The target was a protein from Rhodobacterales annotated as argininosuccinate lyase, and the sequence used may represent just one domain of it.

Target sequence: MKATLRLTLATLALAATTLQAAAYDRTVRIHNDTGLTLVRFQSTNSGAKRWGSDVMGASTLPTGGAMKLHFDNAEGYCEFDFKAVFSDGTVLQKARVNVCETGDYYYTE

The binder was a nanobody of 125 residues, numbered here straight along the chain rather than by an antibody scheme.

Starting nanobody: QVQLQESGGGLVQAGGSLRLSCAASGRTSDILFMGWFRQAPGKEREFVATIDWGDGATYYTDSVKGRFTISRDNAKNTVYLQMNSLKPDDTAVYYCAAISSENYNFGDPPDYSYWGQGTQVTVSS

Computed backbone of the complex, before any changes:
């Protein structure tokens, strides 16, 4: 019992340490090249049923601007869905963006 | 498929208030945005207000900001439009509408998949 618990804890600690040590750079620079102002941005891992919180708050991203976002997570997900709302009411959604392999993401239109 | 039913329209004097309701039924889990458009005689249908079903964020056309408030009751799948400080220019048929498709403009009538039959609002001077 106690020996099994210690081995289980050590295995969980190694797995957690290995996940943290093997974490990819999940940083994406979001560029707004649309001619519109980006007013809300939400994301979620692609397996989730609900969007995360808006990262813009009271801030906006004007056309020609960029912002750096971090998608670090303990589970090690690389695929995220994006949802962006623009000043004219345009809403763009993109499923399964690989943030482990994407350094720059461009909104154009 | 989603069905929308408006209520609450009527006649009111300038400066008065009305509250519109819109109940959604059917496959309501697909709703992304739900809101209100209006159409005055001889004019195109125009955006009034909408609410993001996911996070409750609200959006308004400039002419109603500060006077109209959109809200929702998730348990009843219902949106409300509280219209205060009404003006004769607010006279129109008000339509409830819902979006269920991705990649849209919430201000554009063609992007709304479902529409109510409309309720008349008349503001007398």
């Amino acid at each position: 019992m106690k020996a099994t618990l210690r081995l289980t804890l050590a295995t969980l600690a190694l797995a957690a340490t290995t996940l943290q040590a093997a974490a990819y750079d999940r940083t994406v620079r979001i560029h707004n090249d649309t001619g519109l102002t980006l007013v809300r941005f939400q994301s979620t891992n692609s397996g989730a049923k609900r969007w995360g919180s808006d990262v813009m708050g009271a801030s906006t991203l004007p056309t020609g601007g960029a912002m750096k976002l971090h998608f670090d997570n303990a589970e090690g997900y690389c695929e995220f869905d994006f949802k962006a709302v623009f000043s004219d009411g345009t809403v763009l959604q993109k499923a399964r963006v690989n943030v482990c392999e994407t350094g720059d993401y461009y909104y154009t239109e | 498929q989603v069905q929308l039913q408006e209520s609450g329209g009527g006649l009111v004097q300038a400066g008065g208030s009305l509250r519109l309701s819109c109940a959604a039924s059917g496959r309501t889990s697909d709703i992304l945005f739900m809101g209100w458009f209006r159409q005055a005689p001889g004019k195109e249908r125009e955006f009034v207000a909408t609410i993001d079903w996911g996070d409750g964020a609200t959006y308004y056309t400039d002419s109603v900001k500060g006077r109209f408030t959109i809200s929702r009751d998730n348990a009843k799948n219902t949106v409300y439009l509280q219209m205060n400080s009404l003006k004769p220019d607010d006279t129109a048929v008000y339509y409830c509408a819902a979006i269920s498709s991705e990649n849209y403009n919430f201000g554009d009538p063609p992007d709304y998949s479902y529409w109510g039959q409309g309720t008349q609002v008349t503001v007398s001077s």

The site lay mostly on beta strands. The target's Gly89, Thr90, Val91, Leu92 and Gln93 formed one stretch, just after the loop residue Asp88. Nearby were Arg40, Gln42, Lys83 and Val85, also on strands, and Trp51 in a loop. All structures here were computed, and every verdict on binding was a prediction from a modeled interface, not a measurement.

At the start, the nanobody's CDR3 loop ran along the target's Gly89 to Gln93, pairing backbone to backbone. CDR2 faced the positive charges of Arg40 and Lys83, and Phe33 in CDR1 rested on the target's Val91. Each candidate was made from the best design so far, the template, and compared with it. Every swap was in the nanobody.

The first candidate swapped aspartate 52 to glutamate and asparagine 105 to arginine, and predicted binding dropped sharply. Asp52 in CDR2 had formed a salt bridge with the target's Lys83, while Asn105 in CDR3 had hydrogen bonded to Asp88 and Thr90 and nestled against Gly89. The candidate could not be placed reliably on the target. Both new side chains were longer and may have overshot their partners, but either could have been responsible.

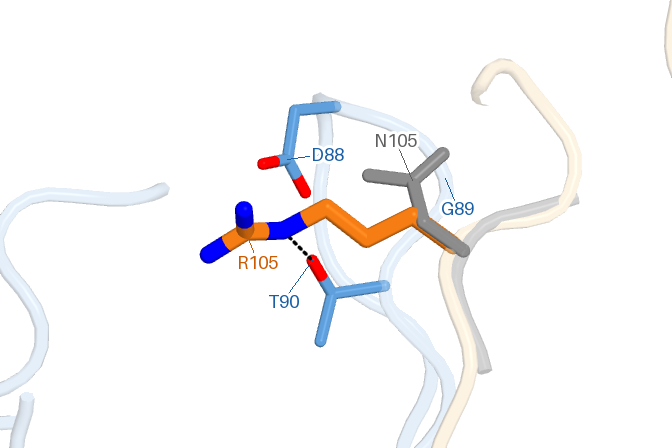
Asparagine 105 to arginine near the target's Asp88, Gly89 and Thr90, with the old side chain gray, the new one orange and target residues blue. Only one of the repeated predictions is pictured each time, with dashes for its possible hydrogen bonds; only those that persist from model to model count as bonds in the text.

After asparagine 103 to arginine and serine 113 to alanine, both in CDR3, predicted affinity stood far below the template's. Asn103 had hydrogen bonded to the backbone of the target's Gln93, and Ser113 had made no lasting contact. No trustworthy complex emerged, so the cost could not be assigned to either swap.

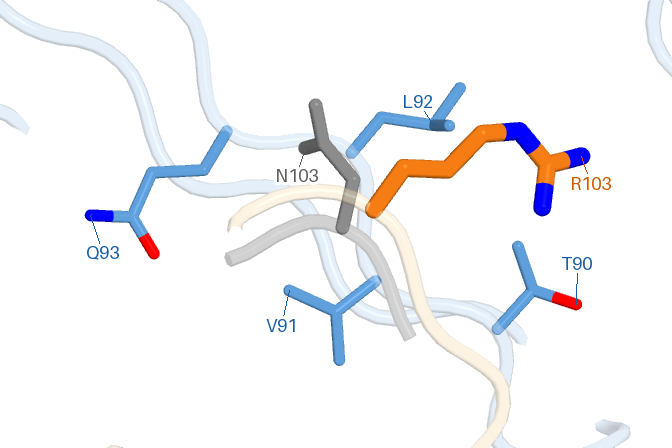
Asparagine 103 to arginine beside the target's Thr90, Val91, Leu92 and Gln93.

I read the prediction for aspartate 55 to asparagine as a large loss for binding. In CDR2, Asp55 had made a salt bridge with the target's Arg40 and a hydrogen bond with Gln42. Asparagine has nearly the same shape and can still hydrogen bond, yet the binding mode became uncertain. That suggested the negative charge mattered on this positive patch.

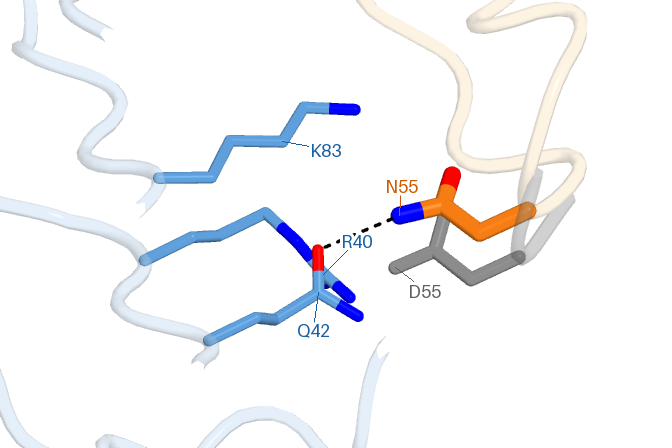
Aspartate 55 to asparagine with the target's Arg40, Gln42 and Lys83.

Set against the template, aspartate 55 to lysine with tyrosine 104 to valine was predicted to be far worse. Tyr104 in CDR3 had paired with the backbone of the target's Val91 and packed against that residue. With no dependable complex to inspect, I could only infer that Arg40 repelled the lysine, that valine covered too little of Val91, or both.

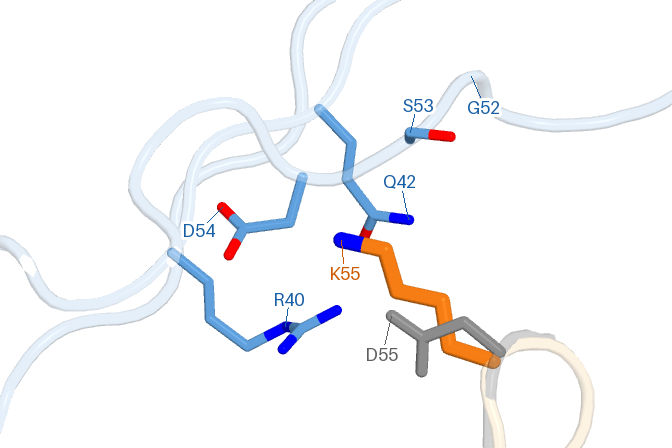
Aspartate 55 to lysine, with the variant laid onto the earlier design's pose, near the target's Arg40 and Gln42.

With alanine 57 to serine, tyrosine 59 to serine and phenylalanine 106 to tryptophan, the nanobody was expected to bind much less well. Ala57 and Tyr59 in CDR2 had leaned on the target's Arg40 and Val85 respectively, and Phe106 in CDR3 had lain against Gly89, bonded to its backbone. The model found no convincing fit. Small polar serines probably offered less packing surface, though the bulkier tryptophan could also have contributed.

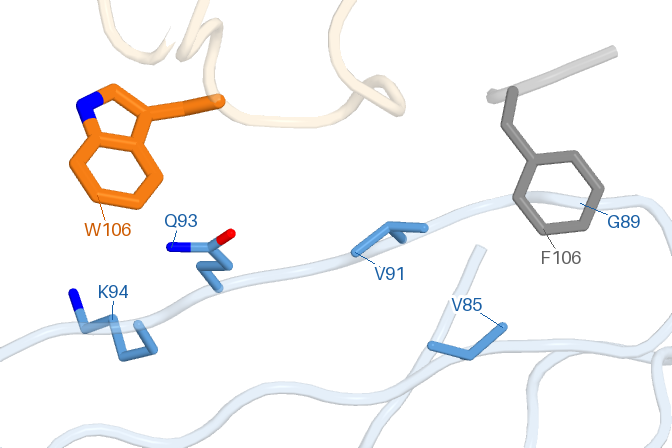
Phenylalanine 106 to tryptophan, with the variant laid onto the earlier design's pose, near the target's Val85, Gly89 and Val91.

According to the model, tyrosine 104 to phenylalanine greatly increased binding. The contacts did not explain why, since Phe104 paired with and packed against the target's Val91 just as the tyrosine had. The swap removed only a hydroxyl group, so perhaps that polar tip had been costly to bury without a good partner. This candidate became the template.

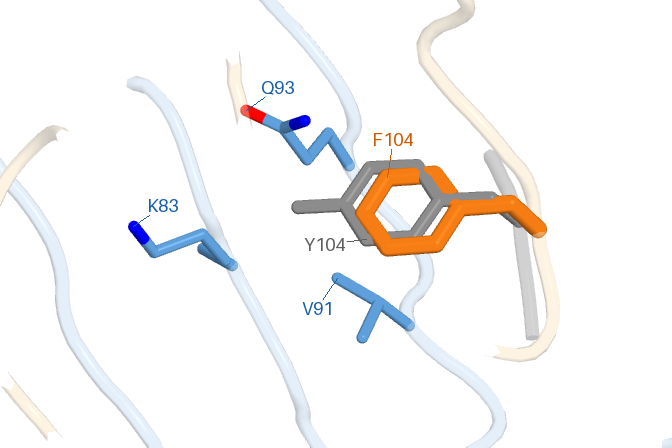
Tyrosine 104 to phenylalanine among the target's Lys83, Val91 and Gln93.

When the next candidate combined alanine 57 to leucine, asparagine 103 to lysine and phenylalanine 104 to tyrosine, predicted binding fell steeply. In the template, Ala57 had touched the target's Arg40, and Asn103 had packed on Leu92 while bonding to the Gln93 backbone. The candidate had no reliable placement. Undoing the helpful swap at 104 was a likely part of the loss, which left the leucine and lysine hard to judge.

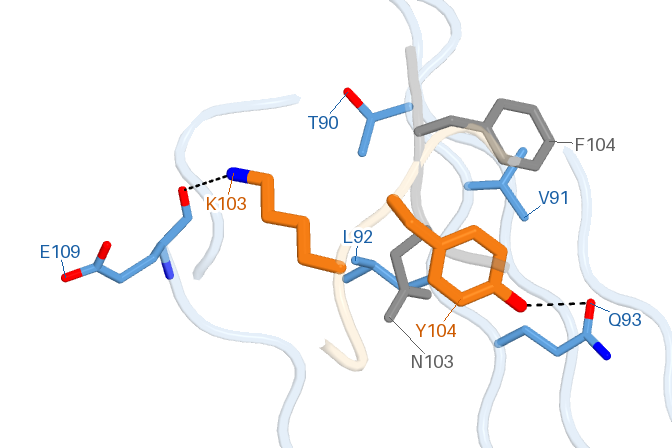
Phenylalanine 104 to tyrosine and asparagine 103 to lysine along the target's Thr90 to Gln93.

Following leucine 32 to phenylalanine, tyrosine 59 to valine and asparagine 105 to arginine, computed affinity sat far beneath the template's. Leu32 in CDR1 had only grazed the target's Gln93, but Tyr59 had covered Val85 and Asn105 had bonded to Asp88 and Thr90. Again the complex was uncertain. Arg105 had now appeared in two heavy losses, as had a smaller residue at 59, though neither had been tried alone.

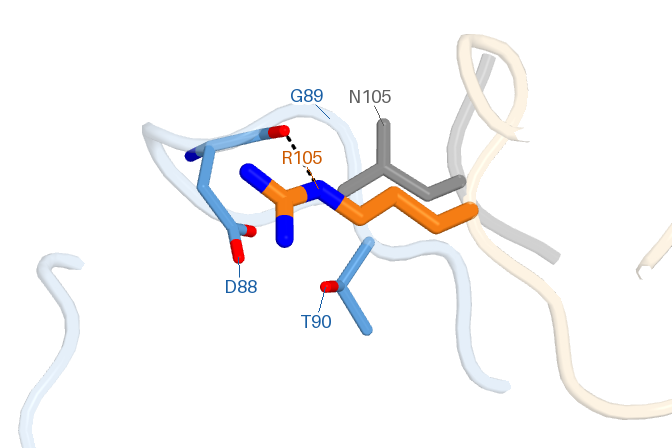
Asparagine 105 to arginine next to the target's Asp88, Gly89 and Thr90.

As I saw it, phenylalanine 106 to tryptophan on its own was a predicted loss for binding. Trp106 kept the backbone pairing and packing with the target's Gly89, and even added a hydrogen bond to that backbone. Over in CDR2, however, Ala57 lost touch with the target's Arg40 and Tyr59 with Val85. The larger ring may have nudged the nanobody enough to cost more than the new bond returned.

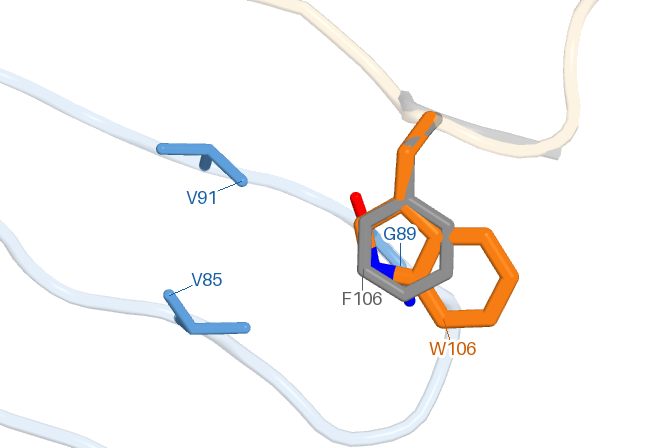
Phenylalanine 106 to tryptophan with the target's Val85, Gly89 and Val91.

Compared with the template, the trio of leucine 32 to asparagine, asparagine 103 to arginine and glycine 107 to arginine was predicted to be better. Asn32 still only brushed the target's Gln93. Arg103 kept the packing on Leu92 but gave up the bond to the Gln93 backbone, and Arg107 lightly reached Ser87, Asp88 and Gly89, where glycine had made no steady contact. Meanwhile, the nanobody's Glu102 gained backbone pairing with Gln93, and its Phe106 gained packing on Val91.

CDR3 thus seemed to sit more fully along the strand, though no single swap could take the credit. Arg103 had also been in an earlier losing candidate, so its effect apparently depended on the rest of the sequence. All three swaps entered the template.

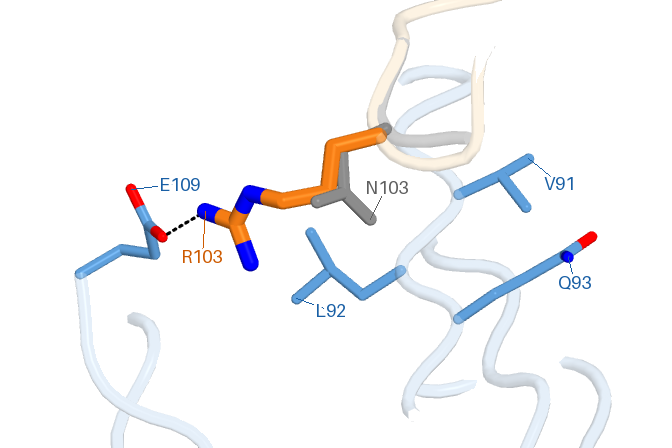
Asparagine 103 to arginine near the target's Val91, Leu92, Gln93 and Glu109.

Given alanine 57 to valine and glutamate 102 to leucine, the nanobody was expected to bind better. Val57 packed on the target's Arg40 as alanine had, with more nonpolar surface to offer. Leu102 kept the backbone pairing with Gln93 and added packing against it. Arginine and glutamine have carbon stems that can support a greasy neighbor, so either swap might have helped. The gain came even though the nanobody's Asp55 lost its salt bridge with Arg40, and both swaps were carried forward.

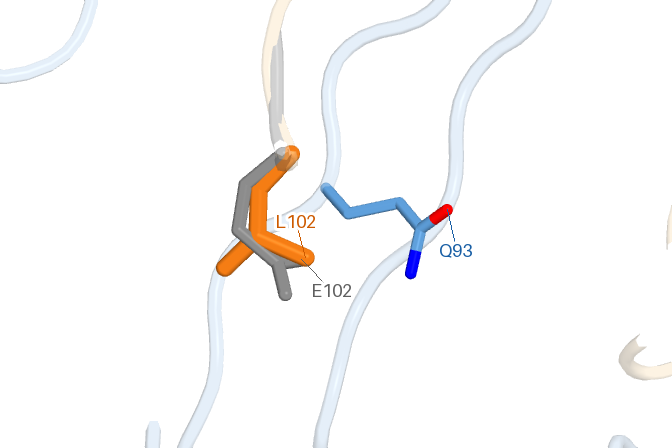
Glutamate 102 to leucine at the target's Gln93, with the old binder laid onto the new pose.

In the model, aspartate 55 to methionine with leucine 102 to isoleucine decreased binding. In this template, Asp55 had bridged to the target's Lys83 and hydrogen bonded to Gln42. Met55 traded those interactions for packing on Gln42 and Trp51, and the nanobody's Tyr59 lost a contact with Arg40. Ile102 met Gln93 as leucine had. The missing charge was the likelier cause, in line with the earlier swaps at 55, though the isoleucine could not be cleared.

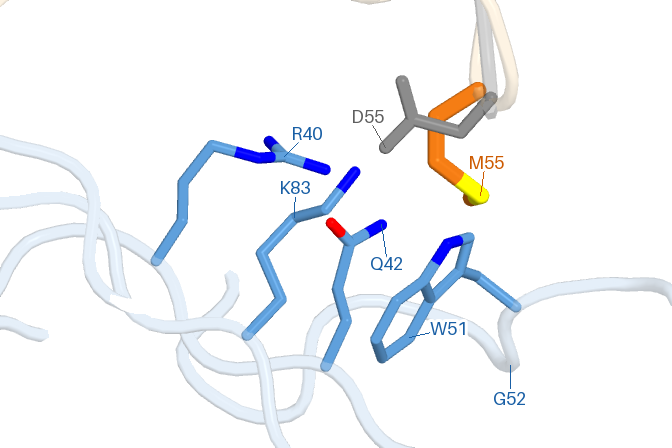
Aspartate 55 to methionine among the target's Arg40, Gln42, Trp51 and Lys83.

Under phenylalanine 104 to valine and arginine 107 to tyrosine, predicted binding went far down. Phe104 had covered the target's Val91, and Arg107 had by then been hydrogen bonding to the Asp88 backbone. No credible complex was found. As with the earlier valine at 104, losing the ring was a plausible cause, but the accompanying swap clouded the reading.

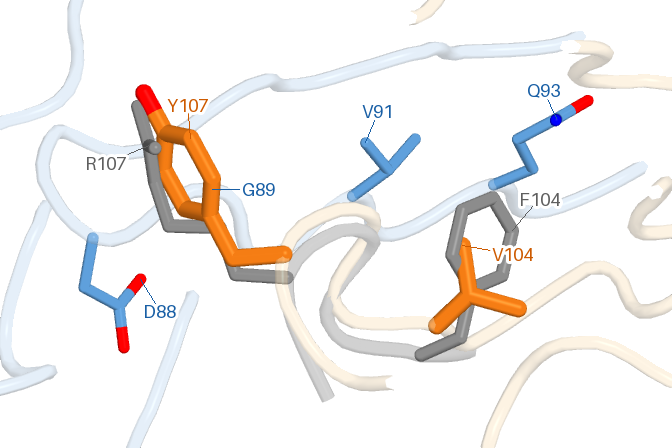
Phenylalanine 104 to valine and arginine 107 to tyrosine near the target's Asp88, Gly89, Val91 and Gln93.

Asparagine 105 to serine left predicted affinity below the template's. Asn105 had bonded to the target's Asp88 and Thr90 and packed against Gly89 and Thr90, whereas Ser105 only skimmed them. Serine was probably too short to bridge these partners. Together with the arginine candidates, this suggested a spot that suited a polar side chain of just asparagine's reach.

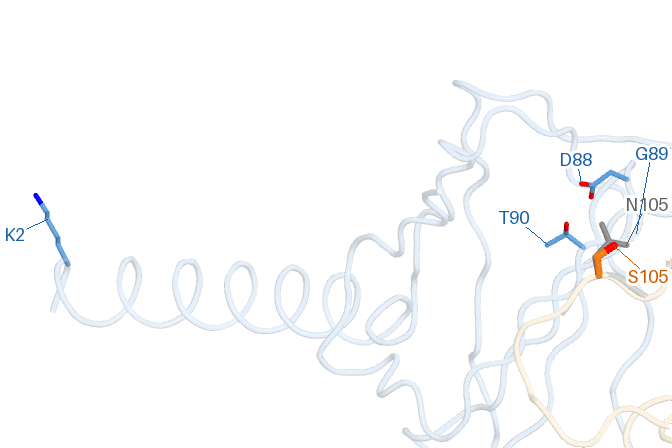
Asparagine 105 to serine beside the target's Asp88, Gly89 and Thr90.

I took the computed result for leucine 102 to phenylalanine with phenylalanine 104 to leucine as a large loss for binding. Phe102 kept the pairing and packing with the target's Gln93, Leu104 did the same with Val91, and only the nanobody's Tyr59 lost its contact with Arg40. So little change did not account for the size of the drop. Still, every candidate that took the ring away from 104 had fared badly, hinting that greasiness alone was not enough there.

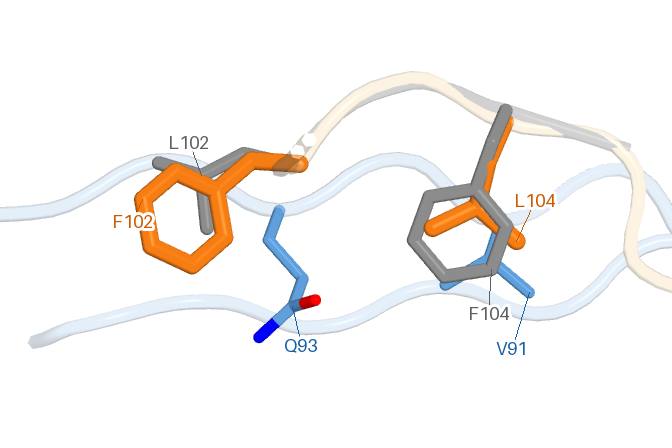
Phenylalanine 104 to leucine and leucine 102 to phenylalanine against the target's Val91 and Gln93.

Next to the template, aspartate 108 to lysine was predicted to be about equivalent. Neither side chain at this CDR3 position held a steady contact with the target, which probably explained why reversing the charge mattered so little. Elsewhere, the nanobody's Asp55 regained its salt bridge with the target's Arg40, while Tyr59 lost its packing there. The swap was not kept.

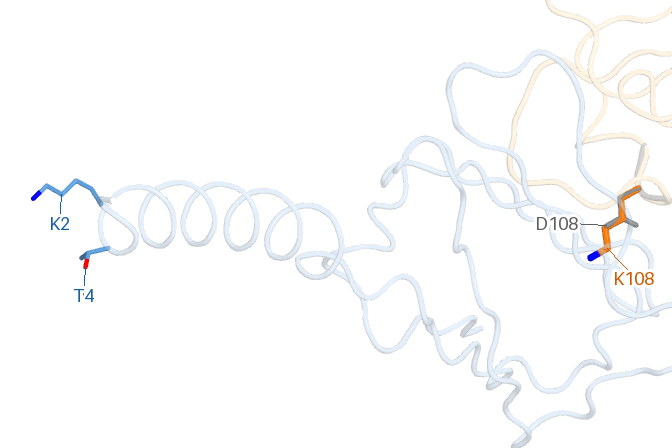
Aspartate 108 to lysine, shown with the target's Lys2 and Thr4.

The best design overall was the template reached with alanine 57 to valine and glutamate 102 to leucine. It differed from the start by Asn32, Val57, Leu102, Arg103, Phe104 and Arg107. It was predicted to bind far better than the starting nanobody, with a confidently modeled interface in which Asn32 also hydrogen bonded to the target's Gln93.

Final nanobody: QVQLQESGGGLVQAGGSLRLSCAASGRTSDINFMGWFRQAPGKEREFVATIDWGDGVTYYTDSVKGRFTISRDNAKNTVYLQMNSLKPDDTAVYYCAAISSLRFNFRDPPDYSYWGQGTQVTVSS

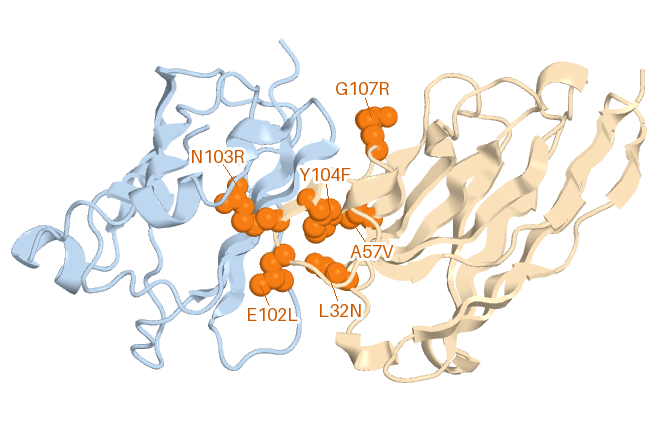
The whole final complex, with the target pale blue, the nanobody pale orange and the side chains that differ from the start as orange spheres.

For this target, the predictions favored a CDR3 that paired its backbone at 102, 104 and 106 with the target's Gln93, Val91 and Gly89. Phenylalanine at 104 was the clearest single gain, and it joined the nanobody's Phe33 and Phe106 around Val91. Asparagine at 105 suited the target's Asp88 and Thr90. Leucine at 102 and arginines at 103 and 107 fitted along the same stretch, although each arrived with other swaps. In CDR2, the predictions favored keeping aspartates at 52 and 55 facing the target's Lys83 and Arg40, with valine at 57 and tyrosine at 59 packing over Arg40 and Val85.

The clearest things to avoid were removing the charge at 55, restoring the hydroxyl at 104, shortening 105 to serine and enlarging 106 to tryptophan. Dropping the ring at 104, shrinking 59 and putting arginine at 105 also looked unfavorable, though those were only seen in combination.